How does a binder grip a surface where positive charges, hydrophobic side chains and backbone polar groups lie close together? Each calls for different chemistry, and one set of loops must serve them all. Our target is a RelE/StbE family mRNA interferase toxin from Caerostris, possibly a single domain of it, and our binder is a nanobody. All the structures and outcomes here come from model predictions, and none from experiment.

Target sequence: MAPLLEIRWERQKIAKQLRTYPPKIRRAFERSLDKIRRDPFQKPLKGHLKGLYSVRANRSYRIVYTYDKTSVVVRGIGDHKDVY

Starting nanobody: QVQLVESGGGLVQAGGSLRLACIASGRTFNILDMAWFRQAPGKEREFVAAINLIFGTEYYGESVKGRFTISRDNAKNTVYLQMNRLKPEDTAVYFCAARGWYYTTVITPDEYDFWGQGTQVTVSS

Predicted starting complex, target first:
């Protein structure tokens, strides 16, 4: 039995940004949030970003966060606009 | 815990170019977003450009799109603002700012936690 981590937001504006996405994208973010609540060690970032983690919500969108024993703190969400 | 120091300001003729630099020191591994703002006498501080340090995505204020370029050099913890085709209305004090989070819909000064002291840019006609 592993405790579920609590999602917290570094700023409430980040949570508001998530609510502005179309429903399909919002559901992808919600699934990724559920994933990191259970297993927060996803992709550790490197270099000057060491100490941060990321997870994909889909091929274009990511969540960047830190975590401790009780919480995942979301530091940003966004799309990888280079897209093409 | 984070110090930001701007350099590269000065006097330049209209149509000319300048390159500003912002060097971050201290606990820089928690910085996710860096930006340039500017303030002319008697006006509110205006967003100029920002760069997301996770994705490298660049954001520009409408009045500088196509003329200014923000870039970074992570090896030196430095962000640059290349300013081309300068106009007298670009005259302002330019401030570097940083934060440990990011939000891309609206960028305002109150969203930044760390600030430099500013560097003066004066564009003569």
């Amino acid at each position: 039995m592993a405790p579920l981590l609590e999602i917290r937001w570094e700023r409430q504006k980040i949570a508001k940004q998530l609510r502005t996405y179309p429903p399909k994208i919002r559901r992808a973010f919600e699934r990724s949030l559920d994933k990191i609540r259970r297993d927060p060690f996803q992709k550790p970032l490197k270099g000057h970003l060491k100490g941060l983690y990321s997870v994909r919500a889909n091929r274009s969108y990511r969540i960047v966060y830190t975590y401790d024993k009780t919480s995942v703190v979301v530091r940003g969400i966004g799309d990888h606009k280079d897209v093409y | 815990q984070v110090q930001l120091v701007e350099s590269g300001g000065g006097l330049v003729q209209a149509g000319g170019s300048l390159r500003l630099a912002c060097i971050a020191s201290g606990r820089t591994f928690n910085i996710l977003d860096m930006a340039w703002f500017r303030q002319a006498p008697g006006k509110e501080r205006e967003f100029v450009a920002a760069i997301n340090l996770i994705f490298g995505t660049e954001y520009y204020g409408e009045s500088v799109k196509g003329r200014f370029t923000i870039s970074r050099d992570n090896a030196k913890n430095t962000v640059y603002l290349q300013m081309n085709r300068l106009k007298p209305e670009d005259t302002a004090v330019y401030f570097c700012a940083a934060r440990g989070w990011y939000y891309t819909t609206v960028i305002t000064p109150d969203e930044y936690d760390f600030w430099g002291q500013g560097t003066q840019v004066t564009v003569s006609s």

Numbering runs sequentially along each chain, with no antibody scheme. Mutations are always in the binder, and each variant is compared with the working design, the best so far.

## Position 111

What happens if Glu111, in CDR3, goes to Gln? The variant is predicted to bind more weakly. Glu111 forms a salt bridge with target Lys13, and with Gln there is no reliable pose. The two side chains are similar in size, so the charge probably matters.

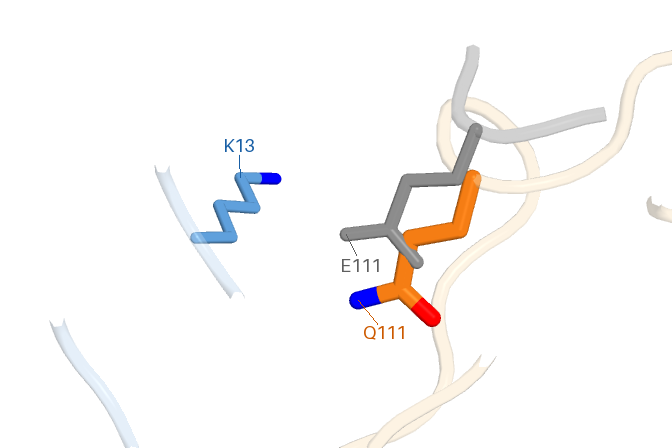
Glu111 to Gln beside target Lys13, with the old side chain gray, the new one orange and target residues blue. Throughout, dashed lines are the polar contacts of just the one model drawn; only those that persist from model to model count as bonds in the text.

## Positions 31 and 54

Suppose we make Ile31 to Phe in CDR1 and Ile54 to Tyr in CDR2? The pair scores far below the working design. Ile31 grazes target Leu49, while Ile54 rests against Leu45, Leu49 and Val64. The variant cannot be placed confidently; either ring might crowd this hydrophobic patch.

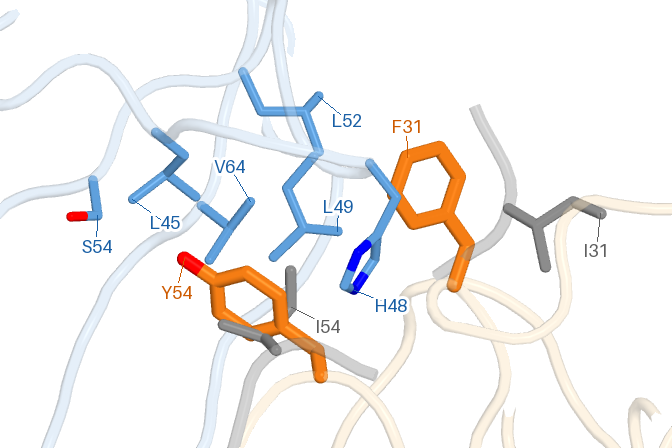
Ile31 to Phe and Ile54 to Tyr near target Leu45, Leu49 and Val64.

## Position 102

What does Tyr102 to Gln do in CDR3? It is predicted to be severely damaging. Tyr102 makes a backbone-to-backbone hydrogen bond with target Arg75 and lies against Gly76 and Ile77. Gln has the same backbone yet yields no dependable pose, suggesting that the ring holds the loop against this strand.

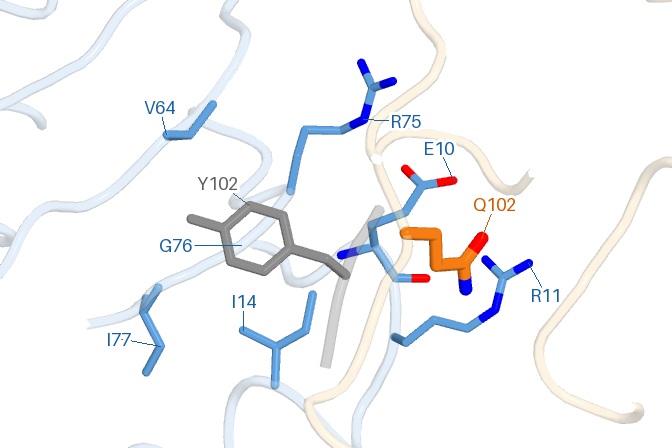
Tyr102 to Gln, overlaid on the working design's pose, near target Arg75, Gly76 and Ile77.

## Position 100

And Gly100 to Gln, in the same loop? This is predicted to bind much more weakly. The glycine's backbone hydrogen-bonds to target Arg75, whereas the variant's placement is uncertain. Perhaps there is no room for a side chain, or the loop needs glycine's flexibility.

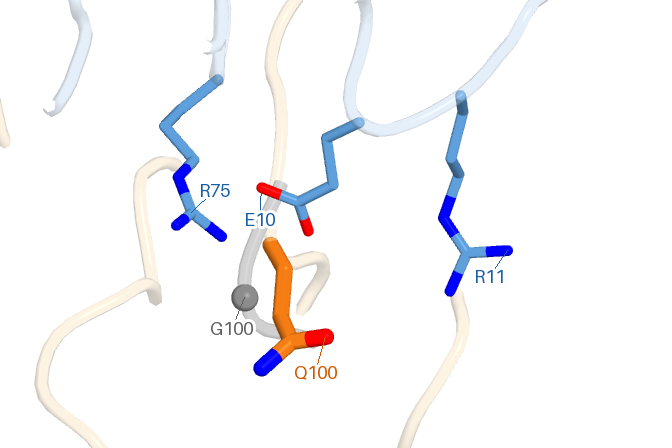
Gly100 to Gln near target Glu10, Arg11 and Arg75.

## Positions 57, 102 and 107

How does Thr57 to Asn in CDR2 fare together with Tyr102 to Trp and Ile107 to Arg in CDR3? The trio is predicted to bind more tightly and becomes the working design. Trp102 keeps the backbone bond and extends its packing to target Arg62, Val64 and Gly78 through His80. Positions 57 and 107 had no stable contacts; now Asn57 hydrogen-bonds to the backbone of target His80 and Asp82, and Arg107 brushes Tyr84. The broader ring is a plausible contributor, but credit cannot be divided.

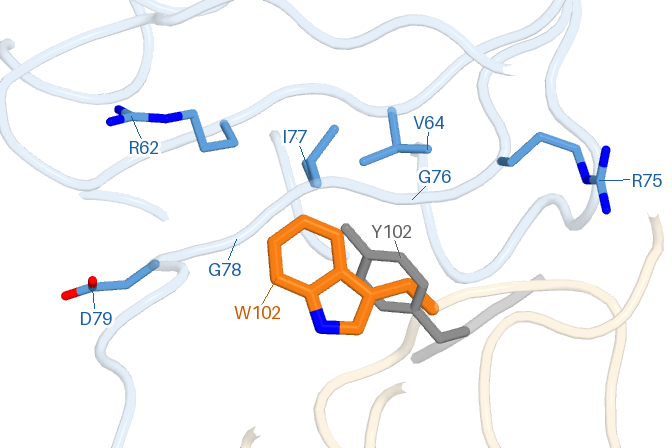
Tyr102 to Trp among target Arg62, Val64 and Arg75 through Asp79.

## Positions 54, 100 and 103

What about Ile54 to Val, Gly100 to Pro and Tyr103 to Arg? Together they score far below the working design, with no trustworthy pose. Val shortens a side chain touching target Leu49 and Val64, Pro constrains the backbone that bonds to Arg75, and Arg puts positive charge where a ring met Lys13 and Gln17. Any could be responsible.

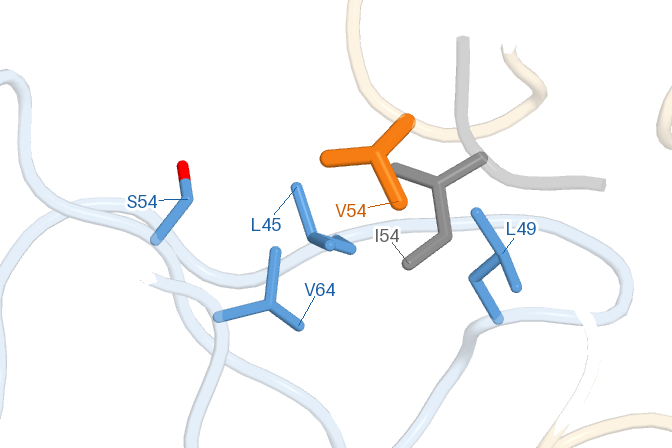
Ile54 to Val near target Leu45, Leu49 and Val64.

## Position 104

How does CDR3 respond to Thr104 to Arg? The mutation is predicted to be advantageous, and we carry it forward. Thr lay against target Tyr84; Arg reaches the helix, resting on Gln17 and hydrogen-bonding to Thr20. A long chain with a hydrogen-donating tip seems to suit these polar partners, even though binder Glu111 loses some packing on Lys13.

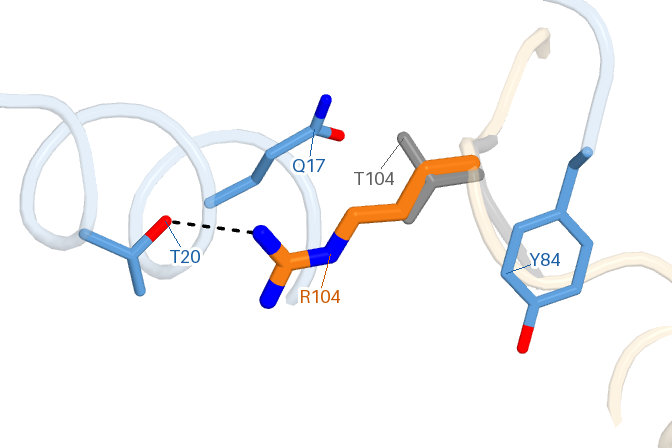
Thr104 to Arg with target Gln17, Thr20 and Tyr84.

## Positions 103, 104 and 107

Now what of Tyr103 to Thr, Arg104 to Val and Arg107 to Met? Predicted binding is much weaker. Thr103 retains target Lys13 and Gln17, even adding a hydrogen bond to Gln17. But Val104 loses Thr20 and hardly reaches Gln17, Met107 drifts from Tyr84, and binder Trp102 leaves Arg62 and Val64. A new hydrogen bond apparently cannot offset a loosened loop.

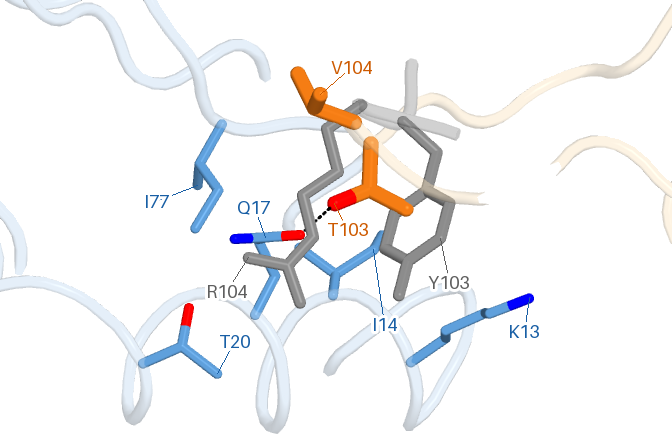
Tyr103 to Thr and Arg104 to Val near target Lys13, Gln17 and Thr20.

## Positions 52 and 59

Where do Asn52 to Gln and Tyr59 to Val take CDR2? This variant scores above the working design and replaces it. Gln52 reaches target Val83, where Asn had no lasting contact. Val59 keeps Val83 but gives up tyrosine's contact with Tyr84 and hydrogen bond to the Asp82 backbone. Nearby, binder Leu32 gains target Leu52 and binder Leu53 gains His48, while other contacts lapse. The loops may simply settle better; the contacts give no clear explanation.

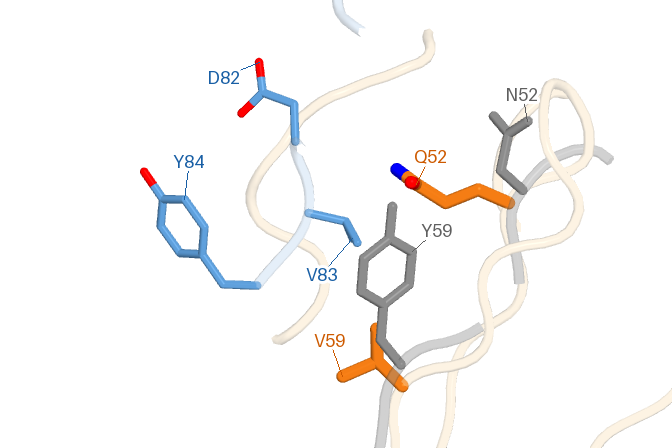
Asn52 to Gln and Tyr59 to Val beside target Asp82, Val83 and Tyr84.

## Positions 28, 103 and 106

What follows from Thr28 to Val, Tyr103 to Lys and Val106 to Met? The set is predicted to be highly damaging. Position 28, in CDR1, stays clear of the target, and Met106 preserves valine's contacts with target Val83 and Tyr84. Lys103, however, only skims target Lys13 and Gln17, and binder Arg104 loses Gln17 and Thr20. Losing the ring and placing like charges together is the likeliest cause.

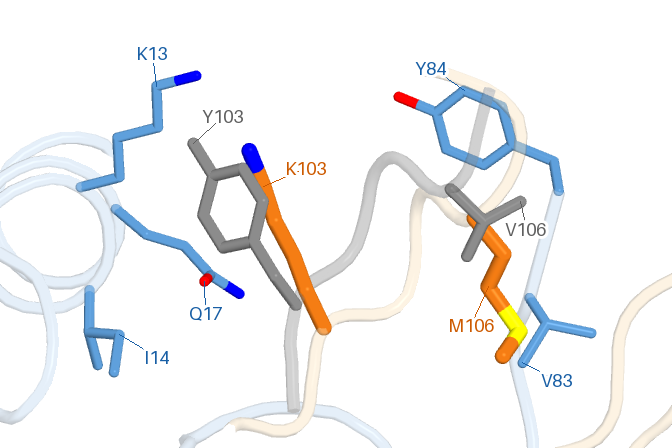
Tyr103 to Lys and Val106 to Met with target Lys13, Gln17, Val83 and Tyr84.

## Positions 30 and 113

What if we combine Asn30 to Asp in CDR1 with Asp113 to Met in CDR3? The result is predicted to bind more weakly. Position 30 turns its hydrogen bond with target Arg75 into a salt bridge, while position 113 gives up its bridge to Arg11 for a faint touch. The two bridges may not be interchangeable, though neighbouring contacts also shift.

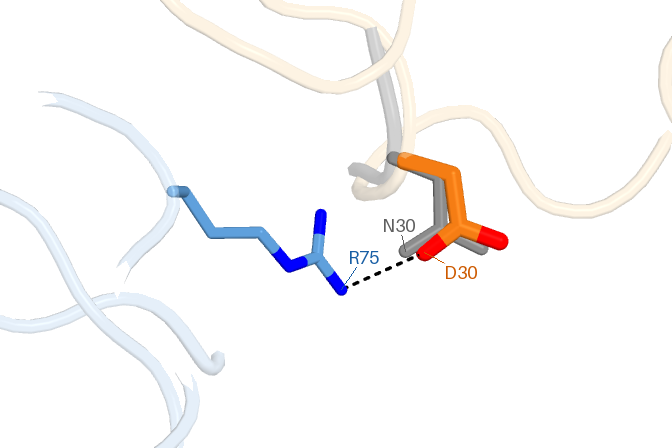
Asn30 to Asp beside target Arg75.

## Position 55

What difference does Phe55 to Tyr make in CDR2? It is predicted to be tolerated, with no clear gain, so Phe stays. The ring keeps target Asp79 and His80 but leaves Arg62, and binder framework residues Arg72 and Asn74 lose His48. The added hydroxyl finds no hydrogen-bond partner on the target.

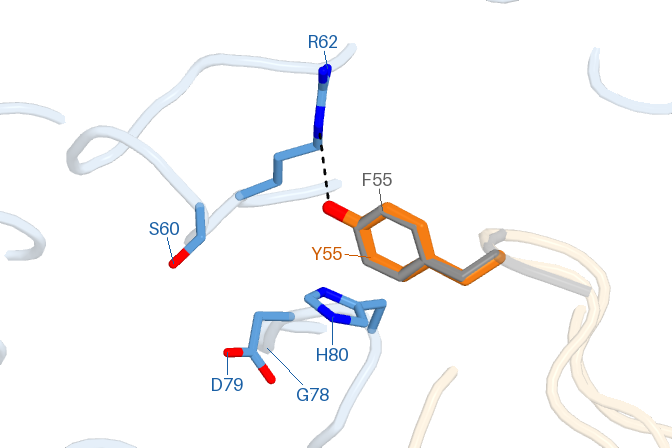
Phe55 to Tyr near target Arg62, Asp79 and His80.

## Positions 102, 104 and 105

How about Trp102 to Tyr, Arg104 to Tyr and Thr105 to Phe? This variant scores far below the working design. Tyr102 keeps its backbone bond, but its packing shrinks to target Ile77. Tyr104 holds the contacts Arg now makes with target Gln17, Asp82 and Tyr84, yet loses Thr20. Phe105 meets Tyr84 as Thr did. The losses at 102 and 104 may both count.

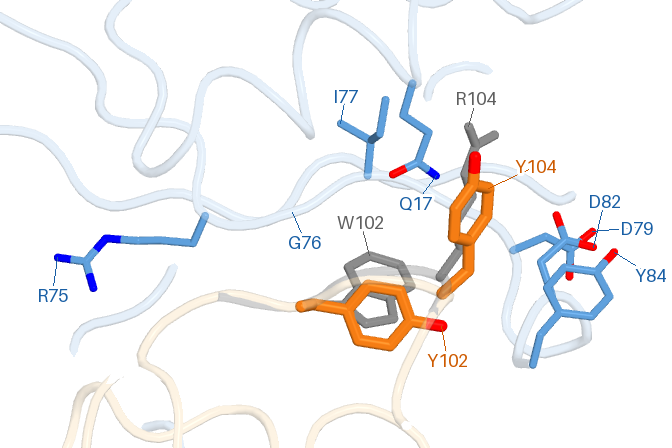
Trp102 to Tyr and Arg104 to Tyr near target Gln17, Ile77, Asp82 and Tyr84.

## Positions 30 and 100

What comes of Asn30 to Tyr with Gly100 to Asp? Binding is predicted to be far weaker. Both original residues hydrogen-bond to target Arg75, and the variant has no credible pose. An acid might seem to suit arginine, but every replacement of Gly100 so far has accompanied a steep drop. Tyr30 could share the blame.

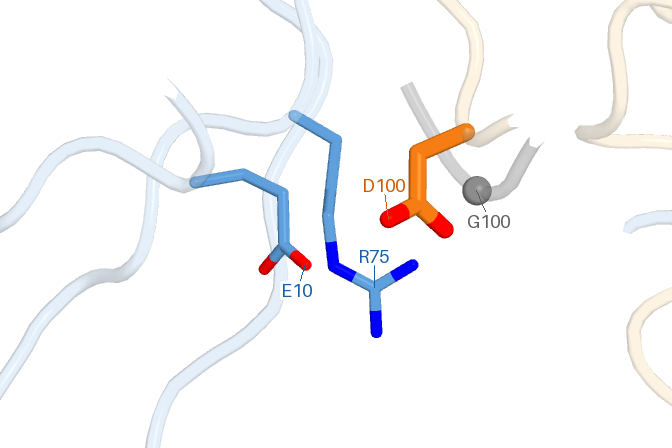
Gly100 to Asp, overlaid on the working design's pose, near target Glu10 and Arg75.

## Positions 29 and 104

And Phe29 to Ser in CDR1, paired with Arg104 to Glu? The pair scores below the working design. Ser29, like Phe, only grazes target His48, Lys50 and Leu52. Glu104 keeps Tyr84, backbone bond included, but loses Gln17, Thr20 and Asp82. It is shorter than Arg and may be repelled by that aspartate.

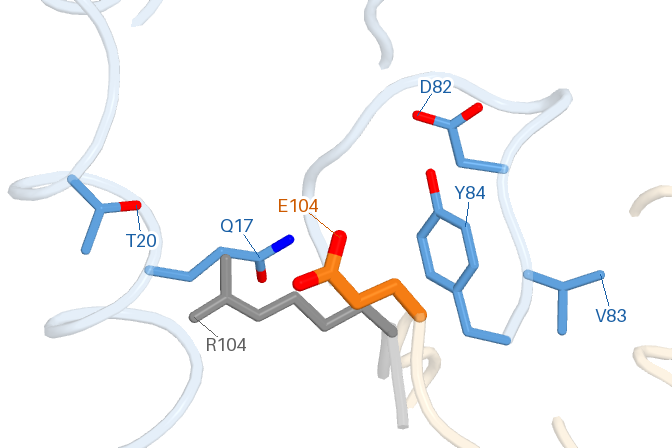
Arg104 to Glu with target Gln17, Thr20, Asp82 and Tyr84.

## Position 32

What does Leu32 to Tyr do in CDR1? The prediction is for much weaker binding. Tyr keeps target Leu52 and adds Arg75, but binder Gly100 loses its backbone bond to that arginine. The ring probably disturbs this bond, so an extra contact can be costly.

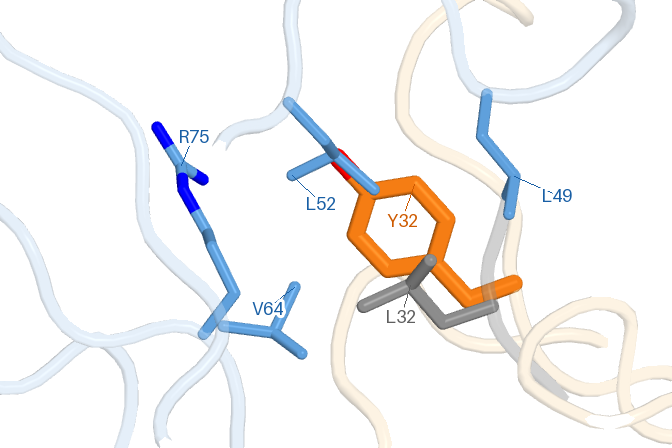
Leu32 to Tyr near target Leu52 and Arg75.

## Position 53

How does Leu53 to Tyr fare in CDR2? It scores about level with the working design, and Leu stays. Tyr keeps target His48 and adds Leu49, while binder Arg72 loses His48 and binder Val106 loses Val83. Gains and losses appear to cancel.

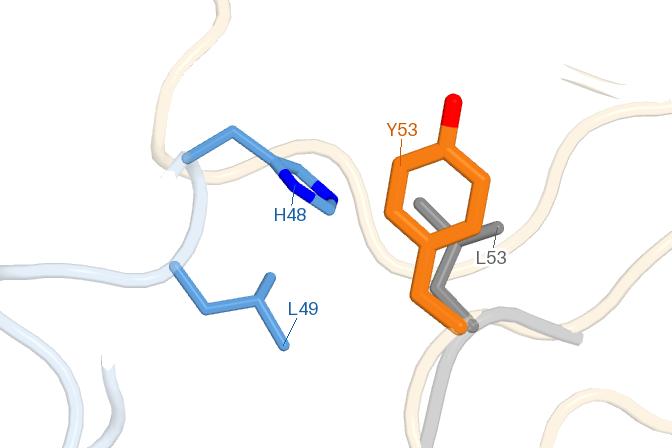
Leu53 to Tyr beside target His48 and Leu49.

## What this target wants

The best design carries Asn52 to Gln, Thr57 to Asn, Tyr59 to Val, Tyr102 to Trp, Thr104 to Arg and Ile107 to Arg. It scores far above the start, with a confidently predicted interface.

Best design: QVQLVESGGGLVQAGGSLRLACIASGRTFNILDMAWFRQAPGKEREFVAAIQLIFGNEVYGESVKGRFTISRDNAKNTVYLQMNRLKPEDTAVYFCAARGWWYRTVRTPDEYDFWGQGTQVTVSS

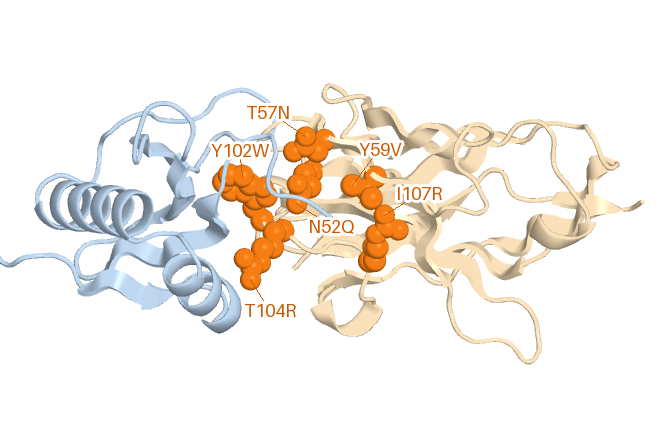
The whole complex, with the target pale blue, the binder pale orange and side chains that differ from the start as orange spheres.

The predictions favor a CDR3 that spans strand, helix and tail. Gly100 and a broad ring at 102, preferably Trp, hold target Arg75 and its strand. Trp101 and Tyr103 cover the region from target Glu10 to Gln17, and a long hydrogen-bond donor, Arg104, reaches Thr20. The backbones of 104 and 106 pair with target Tyr84, while acids at 111 and 113 meet target Lys13 and Arg11.

Around this core, they favor modest aliphatic side chains at 32 and 54 against target Leu52 and Val64, with Gln52, Asn57 and Val59 gathered on target Val83. Positions 53 and 55 accept Tyr without benefit. They argue against replacing Gly100, putting a ring at 32 or removing the one at 102, and neutralizing Glu111. Less certainly, since these came in combinations, they also disfavor positive charge at 103, a short or acidic residue at 104, and the loss of Asp113.